# Redesigning an antibody against acylphosphatase

Our target is a bacterial acylphosphatase: MPQLFTITGRVQGVGFRAFTKDVAEEIGIRGWVRNRADGSVEALADGDLDAFEARLRKGPPASRVEGVTRTPSDEPVGDGFAIRR

We start from this antibody Fv, with VH and VL each numbered sequentially: VH: QVHLVQSGSELKKPGASVKVSCKASGYTFTKYNMKWVRQAPGQGLEWMGWILPRTGKPAYAQGFTGRFVFSLDTSVDTAFLEISSLKTEDTGIYYCATDAGNRGEEIPYSSANFAVWGRGTLVTVSS VL: QSVLTQPPSASGTPGQSVNISCSGSSSDFEYAYVYWYQQLPGTAPKLLIYRNNQRPSGVPDRFSGSKSDTSASLAISGLRSEDEADYYCATNDVNGPAVLFGGGTKLTVL

Co-folded model of the target and the binder:
């Protein structure tokens, strides 16, 4: 089942979405990532979600991740992993 | 039920090659990575790498970037490990594993890194 | 690089409790979940604990896990002779796609 991730902290304007897409392609995660108006990053993901979370908790070098939460989602995932608006 | 069925034991001489198979069933093969682990006699578990069935693209751990090749045949949901130029130190048990969980075992939506393992294929390399 | 350190052996008597430790060599350990695998003699490893402290269906509750920022522990209470096995901790490498295994702990039940 896909899960919806919310990543908080200094996570926008630091290359987080590109990092997330690179990680997803590396470990085979399907879904998408986007910035939220409240300053968080949001991702829908299916695959090896514990590996995905561990990479996101560290984040790219310029980021400072303060929290990662995930909740089950009914939203279907497509093929591959995309950056969304 | 998720099952990984590995090919049988192999006895080889140094310099030969071997191809181990791992046939998957009970899940969508392209949805989950296939991971490979080596265990030398009396030694611990060693992660060798994985292959993405969706793309056929492998990733290899340090030390496994030469004589070791991961491949797939998605028409029969089977992963392969080929070892060329066998050395006596290649002797060991080779496991395949996936993070796809068994529904009946109630491993919920979290992907455990090695949720289901094959029984292993013993490869013995001796002169 | 990151290393997971386990004691090479542990022992206990039936009915007692034993703890098997797993420590990371790097501050990156705090970011990853810890998994435990049981390998009975002559068999494939089996998932025993996932996500630090969760048990798959069929794993008795006398097996439990815990984790801090620097270490993890597998606790086995009510020790039985069938618990004699090798135990491995594992984590995801947070700098790449790798999985890190500890060296394993041989548990002897005396």
């Amino acid at each position: 089942m896909p899960q919806l991730f919310t990543i908080t902290g200094r996570v926008q304007g630091v290359g987080f979405r590109a990092f997330t897409k690179d990680v997803a392609e590396e470990i085979g995660i399907r879904g998408w990532v986007r910035n939220r108006a409240d300053g968080s990053v949001e991702a829908l993901a299916d695959g090896d979600l514990d590996a995905f979370e561990a990479r996101l908790r560290k984040g790219p070098p310029a980021s400072r991740v303060e929290g990662v939460t995930r909740t089950p989602s009914d939203e279907p995932v497509g093929d591959g992993f995309a950056i969304r608006r | 039920q998720v099952h990984l069925v590995q090919s049988g034991s192999e006895l080889k001489k140094p310099g030969a090659s071997v191809k181990v198979s791992c046939k998957a069933s009970g899940y969508t093969f392209t949805k989950y990575n296939m991971k490979w682990v080596r265990q030398a006699p009396g030694q611990g578990l060693e992660w060798m790498g994985w292959i993405l069935p969706r793309t056929g693209k492998p990733a290899y751990a340090q030390g496994f970037t030469g004589r070791f090749v991961f491949s797939l045949d998605t028409s029969v949901d089977t992963a392969f490990l080929e070892i060329s130029s066998l050395k006596t130190e290649d002797t060991g048990i080779y496991y395949c594993a996936t993070d796809a969980g068994n529904r009946g075992e109630e491993i919920p939506y979290s992907s455990a890194n090695f949720a289901v393992w094959g029984r292993g294929t013993l490869v013995t390399v001796s002169s | 690089q990151s290393v997971l350190t386990q004691p090479p052996s542990a022992s206990g008597t039936p009915g007692q409790s034993v703890n098997i430790s797993c420590s990371g060599s790097s501050s990156d350990f705090e970011y990853a979940y810890v998994y435990w695998y049981q390998q009975l003699p002559g068999t494939a490893p089996k998932l025993l604990i996932y996500r630090n402290n969760q048990r798959p269906s069929g794993v008795p509750d006398r097996f439990s896990g815990s984790k801090s920022d620097t270490s993890a522990s597998l606790a086995i209470s009510g020790l039985r002779s069938e618990d004699e096995a090798d135990y491995y901790c594992a984590t995801n490498d947070v700098n790449g796609p790798a999985v890190l295994f500890g060296g394993g702990t041989k548990l002897t039940v005396l």

Nothing here is measured experimentally: structures and binding effects alike are computational predictions.

## 1. VL Tyr33Leu

We begin with VL Tyr33Leu, and the predicted effect is strongly negative. In the starting design, our first template, this CDR-L1 tyrosine rests against target Asp50 and Glu53 and hydrogen-bonds to Glu53. With leucine, the antibody cannot be placed reliably on the target. Leucine has neither ring nor hydroxyl, so it probably suits this acidic patch poorly. We keep the tyrosine.

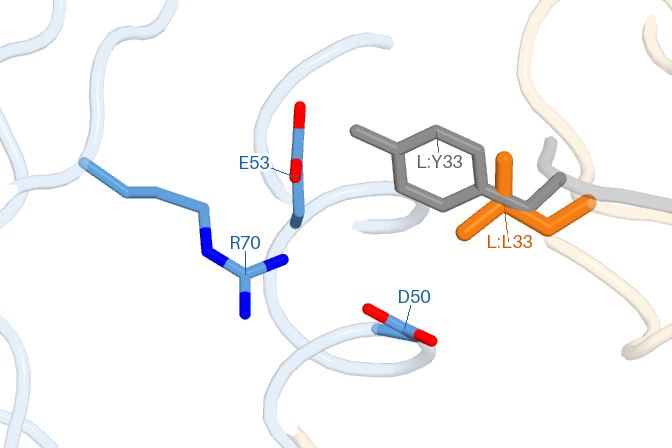
VL Tyr33Leu beside target Asp50, Glu53 and Arg70, with the old side chain gray, the new one orange and target residues blue. Only one of the repeated predictions is pictured each time, with dashes for its possible hydrogen bonds; the text goes by what most predictions agree on, which may be fewer bonds.

## 2. VH Pro58Thr

Next comes VH Pro58Thr, with a large positive predicted effect. Neither residue at this CDR-H2 position makes a lasting target contact. Next door, however, VH Lys57 now hydrogen-bonds to the backbone of target Glu25 and leans on Glu26, while VL Tyr31 reaches target Ala54. Removing proline's constraint may let the loop settle more favorably. This variant becomes the template.

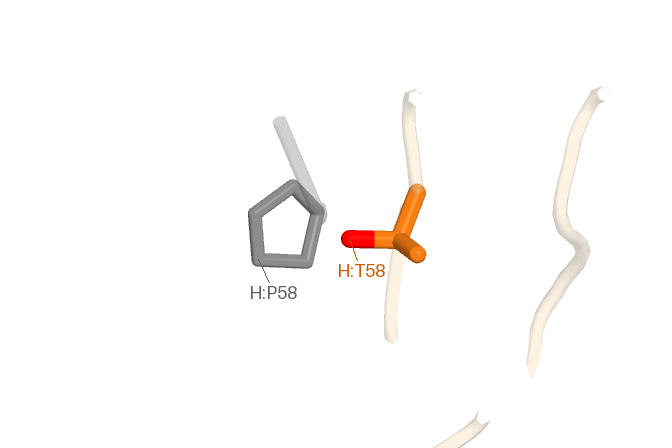
VH Pro58Thr, with no target residue near enough to draw.

## 3. VH Tyr109Asn/Ser111Tyr and VL Tyr31Lys

For VH Tyr109Asn/Ser111Tyr with VL Tyr31Lys, the predicted effect is strongly negative. VH Ser111 holds target Asp48 through both backbone and side chain. Tyrosine keeps the backbone bond and adds contacts with target Ile27 and Ala51, but loses the side-chain bond to Asp48. VL Lys31 gives up target Ala54, and VH position 109 stays peripheral. Either loss could matter, and the new contacts evidently do not compensate.

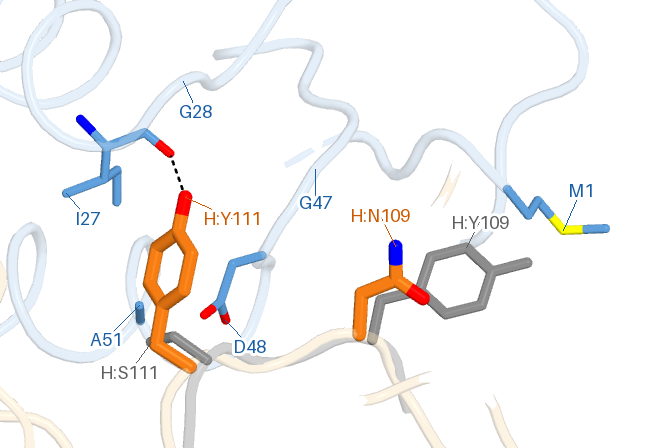
VH Tyr109Asn/Ser111Tyr near target Ile27, Gly47, Asp48 and Ala51.

## 4. VL Asp28Ala/Arg51Tyr/Gly96Tyr

VL Asp28Ala/Arg51Tyr/Gly96Tyr has a large negative predicted effect. The template has salt bridges from VL Asp28 to target Lys58 and from VL Arg51 to target Asp50, plus a backbone hydrogen bond from VL Gly96 to target Arg55. The variant yields no dependable complex. Removing two charge pairs is a plausible cause, though we cannot separate that from the added bulk.

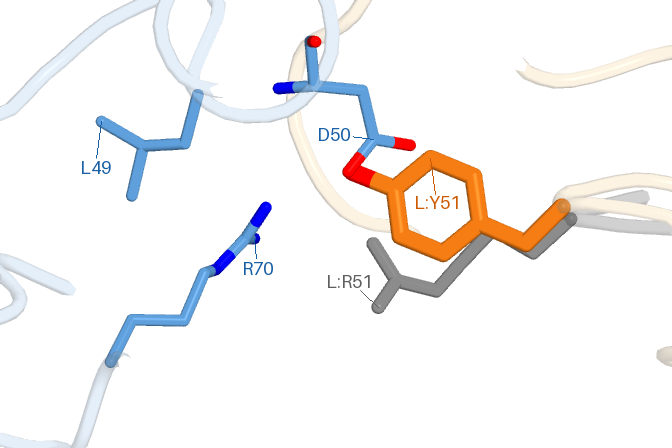
VL Arg51Tyr laid onto the template's pose, near target Leu49, Asp50 and Arg70.

## 5. VL Val94Ile

Now take VL Val94Ile: its predicted effect is sharply negative. This CDR-L3 residue keeps its backbone bond to target Arg55, but its packing moves from Ala54 to Lys58. Elsewhere, VH Ser110 stops packing against target Asp50 and VL Tyr31 leaves target Ala54, while VH Lys57 gains target Gly28. One extra carbon seems enough to shift the fit of both chains, so valine stays.

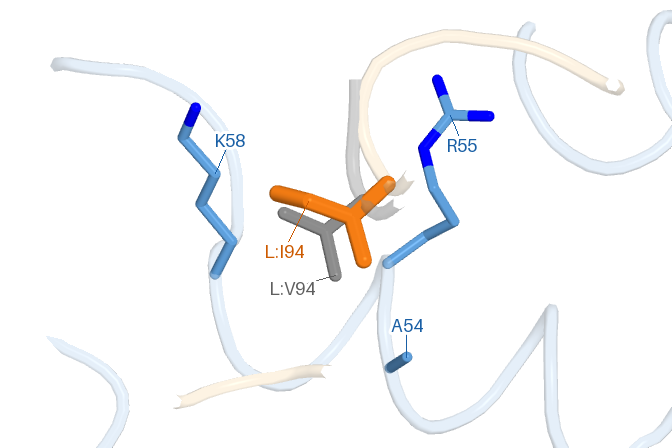
VL Val94Ile beside target Ala54, Arg55 and Lys58.

## 6. VH Tyr109Pro and VL Ala32Asp

Pairing VH Tyr109Pro with VL Ala32Asp gives a strongly negative predicted effect. VH Tyr109 only skims target Gly47 through Asp50, and VL Ala32 just brushes target Ala54. Such faint contacts do not explain why the binding geometry becomes uncertain. Proline might distort CDR-H3, or aspartate might be unwelcome near an acidic surface.

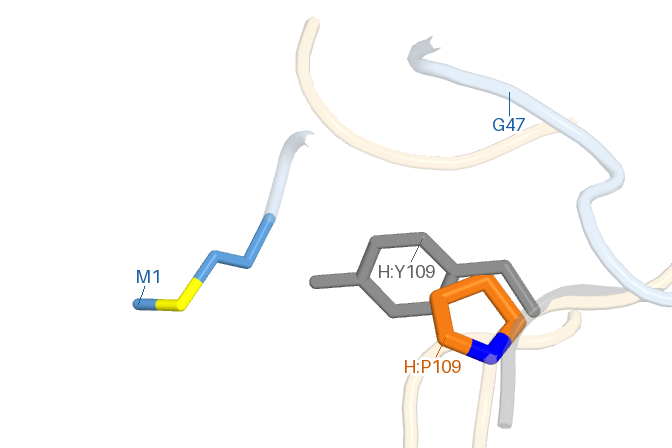
VH Tyr109Pro with target Met1 and Gly47.

## 7. VL Asp28Thr/Tyr33Trp

With VL Asp28Thr/Tyr33Trp, the predicted effect is negative by a wide margin. No trustworthy complex emerges, so we reason from the template. Threonine cannot reproduce the salt bridge to target Lys58, and tryptophan is larger than tyrosine and lacks its hydroxyl for target Glu53. Either change could be responsible.

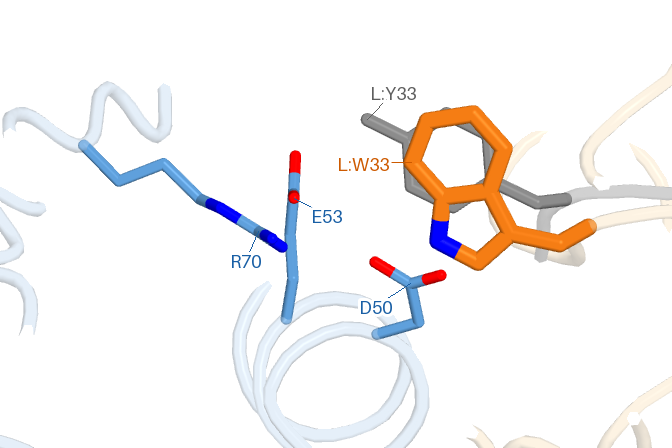
VL Tyr33Trp beside target Asp50, Glu53 and Arg70.

## 8. VH Tyr109Ile and VL Arg51Tyr/Asn95Gly

VH Tyr109Ile arrives with VL Arg51Tyr/Asn95Gly, and the predicted effect is strongly negative. VH Tyr109 has little contact to lose, but the VL mutations remove the charge that pairs with target Asp50 and the amide that hydrogen-bonds to target Lys58. Those losses may be why the variant has no well-defined placement.

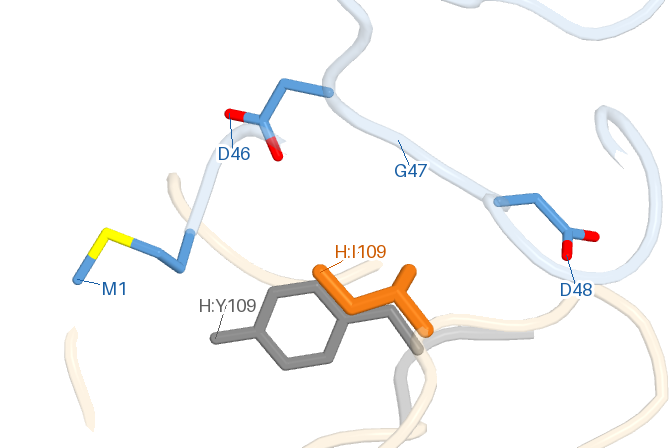
VH Tyr109Ile near target Met1, Asp46, Gly47 and Asp48.

## 9. VH Leu52Thr/Ser110Met/Ser111Met

For VH Leu52Thr/Ser110Met/Ser111Met, we see a large negative predicted effect. VH Leu52 merely grazes target Ile27 and Gly28, whereas both serines hydrogen-bond to target Asp48. The variant's position on the target is uncertain. Small hydroxyls are good partners for a carboxylate, and two long, nonpolar methionines are probably poor substitutes.

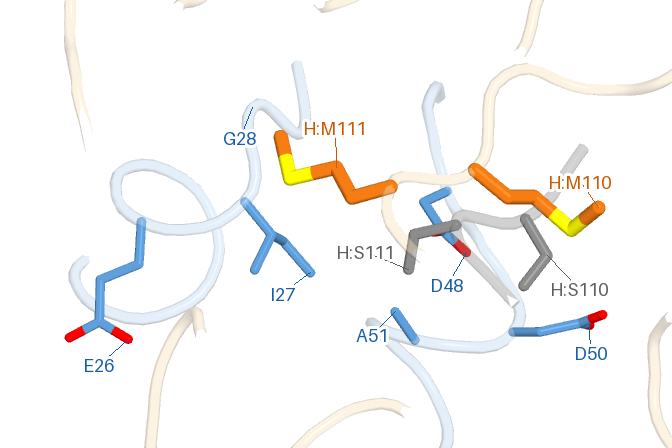
VH Ser110Met/Ser111Met among target Ile27, Asp48, Asp50 and Ala51.

## 10. VL Tyr31Trp/Asp93Phe/Asn95Lys

The predicted effect of VL Tyr31Trp/Asp93Phe/Asn95Lys is heavily negative. In the template, VL Tyr31 lies across target Ala54, Arg57 and Lys58, VL Asp93 sits at the edge of target Arg55, and VL Asn95 bonds to target Lys58. We get no reliable new contacts to inspect. Removing an acid and adding a lysine near this basic patch could hurt, as could the bulkier rings.

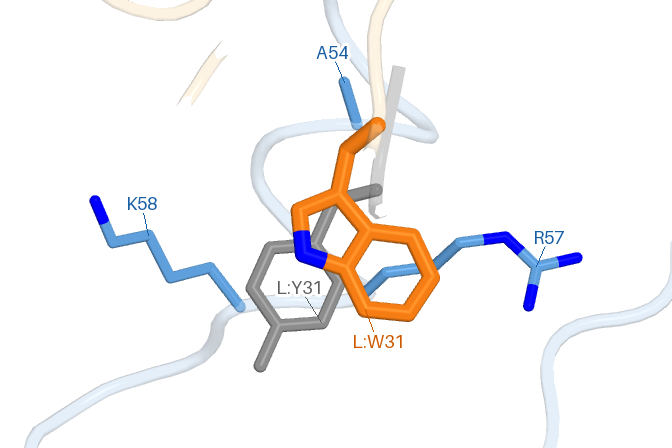
VL Tyr31Trp against target Ala54, Arg57 and Lys58.

## 11. VH Tyr109Gly/Phe114Met

We turn to VH Tyr109Gly/Phe114Met, where the predicted effect is positive. The glycine only brushes target Leu49, and VH position 114 has no persistent target contact before or after. VL Val94 gains packing with target Lys58, while VH Lys57 loses its bond to target Glu25 and VL Tyr31 loses target Ala54. These contacts do not explain the gain; perhaps CDR-H3 sits more comfortably. Both mutations enter the template.

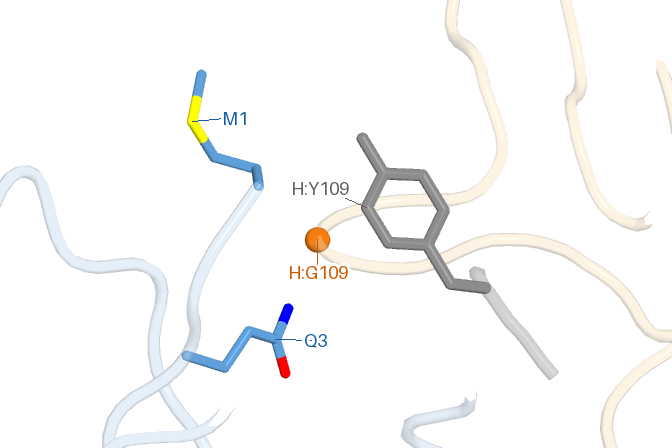
VH Tyr109Gly near target Met1 and Gln3, with the old binder laid onto the new pose.

## 12. VH Gly109Asp and VL Ala32Ser/Gly96Ala

On this template, VH Gly109Asp with VL Ala32Ser/Gly96Ala has a strongly negative predicted effect. Of the original residues, only VL Gly96 makes a definite contact, its backbone bond to target Arg55. The variant finds no convincing arrangement. Repulsion between the new aspartate and target Asp48 or Asp50 is one possibility, but it is not isolated here.

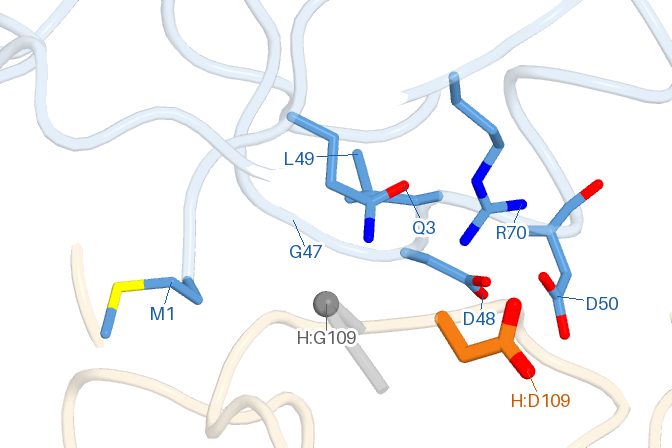
VH Gly109Asp laid onto the template's pose, near target Asp48, Leu49 and Asp50.

## 13. VH Met114Leu and VL Asn92Asp/Gly96Ala

Combine VH Met114Leu with VL Asn92Asp/Gly96Ala, and the predicted effect is large and negative. VH position 114 still makes no lasting target contact, and VL Ala96 loses the backbone bond to target Arg55. VL Asp92 touches target Ala51 just as asparagine does, but brings negative charge near target Asp48 and Asp50. That could cost a good deal even with the contact preserved.

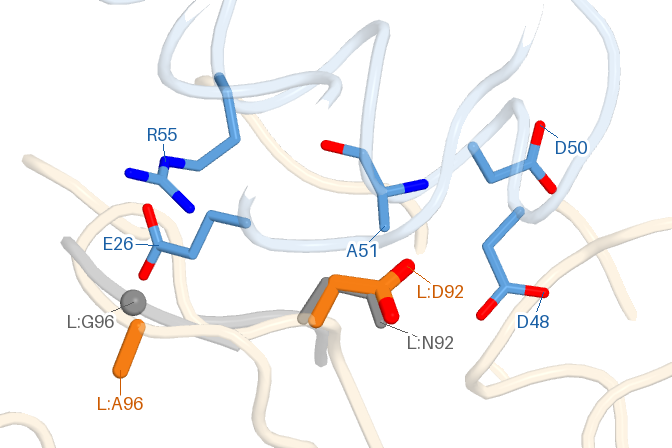
VL Asn92Asp/Gly96Ala with target Glu26, Asp48, Asp50, Ala51 and Arg55.

## 14. VH Lys57Glu/Gly109Lys and VL Pro97Gly

VH Lys57Glu/Gly109Lys plus VL Pro97Gly produces a sharply negative predicted effect. VH Lys57 rests on target Glu26, and the other two positions touch the target only lightly. The variant cannot be positioned with confidence. Charge reversal would set one glutamate against another, and replacing proline with glycine may also loosen CDR-L3.

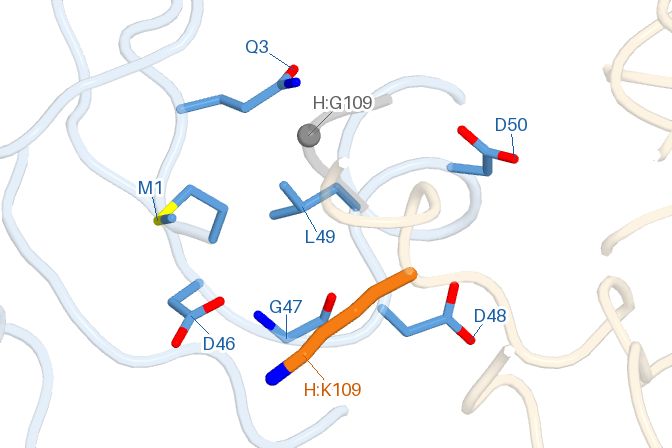
VH Gly109Lys laid onto the template's pose, near target Asp46, Asp48 and Asp50.

## 15. VH Lys35Asn/Glu106Lys and VL Gly96Ala

For VH Lys35Asn/Glu106Lys with VL Gly96Ala, the predicted effect is positive. Yet VH position 35 loses its salt bridge to target Asp48, and VL position 96 trades its backbone bond to target Arg55 for glancing contact with Glu26 and Arg55. VH position 106 makes no stable contact either way, though lysine might suit the largely acidic site from a distance. VH Lys57 also regains its bond to the backbone of target Glu25.

We cannot credit any one mutation, and all three join the template. Notice that VL Gly96Ala also appears in variants 12 and 13, which suggests that its companions do the damage there.

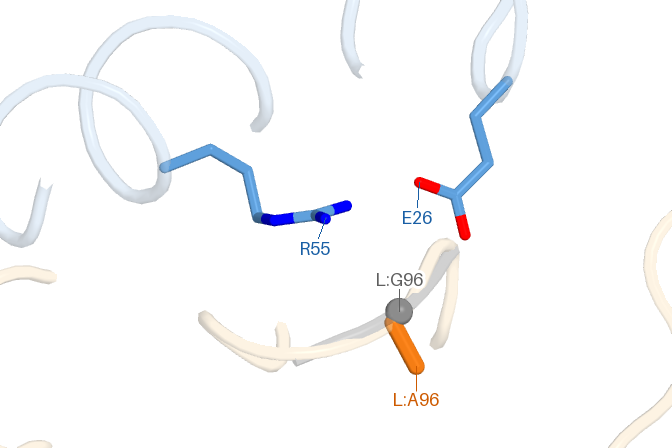
VL Gly96Ala beside target Glu26 and Arg55.

## 16. VH Ser110Thr and VL Asp28Glu/Tyr33Ile

With VH Ser110Thr and VL Asp28Glu/Tyr33Ile, we get a strongly negative predicted effect. The threonine keeps serine's contacts and adds a bond to the backbone of target Ala51, and the glutamate preserves the salt bridge to target Lys58. Isoleucine still lies against target Asp50 and Glu53, but the hydrogen bond to Glu53 is gone. Given variant 1, losing tyrosine is the leading suspect.

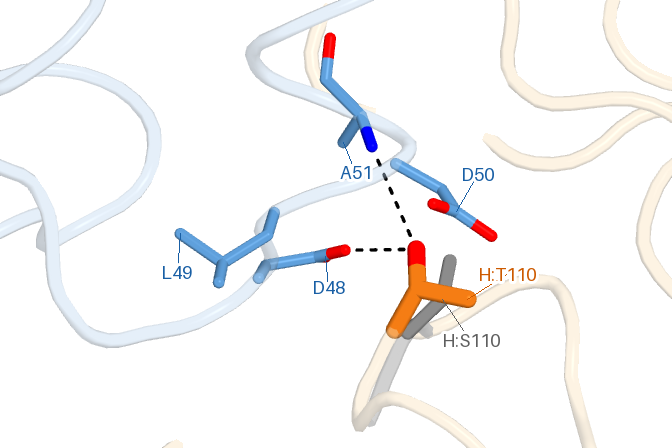
VH Ser110Thr alongside target Asp48, Leu49, Asp50 and Ala51.

## 17. VL Tyr33Arg/Arg51Tyr/Asn92Ser

VL Tyr33Arg/Arg51Tyr/Asn92Ser carries a large negative predicted effect. The original residues supply the hydrogen bond to target Glu53, the salt bridge to Asp50 and packing against Ala51, and no reliable complex is predicted without them. Tyrosine and arginine simply trade places, which suggests that their exact positions matter, although the serine may contribute. The template stands.

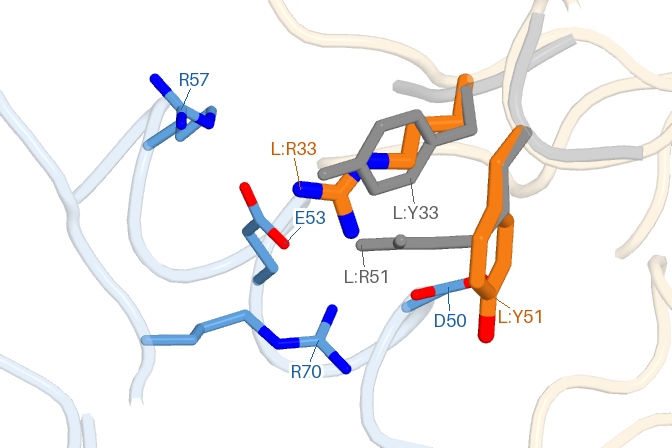
VL Tyr33Arg/Arg51Tyr laid onto the template's pose, near target Asp50, Glu53, Arg57 and Arg70.

## What this target wants from a binder

The best design carries VH Lys35Asn/Pro58Thr/Glu106Lys/Tyr109Gly/Phe114Met and VL Gly96Ala. Relative to the start, their combined predicted effect is strongly positive, and the interface is modelled with confidence.

Here is its sequence: VH: QVHLVQSGSELKKPGASVKVSCKASGYTFTKYNMNWVRQAPGQGLEWMGWILPRTGKTAYAQGFTGRFVFSLDTSVDTAFLEISSLKTEDTGIYYCATDAGNRGEKIPGSSANMAVWGRGTLVTVSS VL: QSVLTQPPSASGTPGQSVNISCSGSSSDFEYAYVYWYQQLPGTAPKLLIYRNNQRPSGVPDRFSGSKSDTSASLAISGLRSEDEADYYCATNDVNAPAVLFGGGTKLTVL

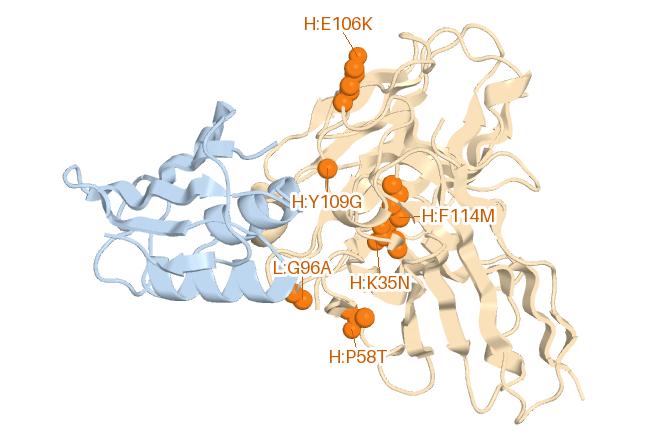
The whole final complex, with the target pale blue, the binder pale orange and side chains that differ from the start as orange spheres.

The predictions favor hydrogen-bond donors and well-placed positive charge against target Asp48, Asp50 and Glu53. That means small hydroxyl residues at VH 110 and 111, tyrosines at VL 33 and 35, and arginine at VL 51, with neutral VL Asn92 against target Ala51. Further along the target helix, from Ala54 to Lys58, they favor an acid at VL 28, an amide at VL 95, and packing from VL Tyr31 and Val94. Among these positions, only VL Tyr33 and Val94 are tested by single mutations.

Target Glu25 through Gly28 is held by VH Trp50, Arg54 and Lys57 together with VL Pro97. The predicted gains come mostly from positions with little direct contact: threonine at VH 58 on its own, and glycine at VH 109 and the others in combination.

The predictions therefore favor keeping the central polar contacts and adjusting the residues around them. They argue against replacing VL Tyr33 or enlarging VL Val94 and, less certainly, against bulky residues at VH 110 and 111 or new acids facing the target's own.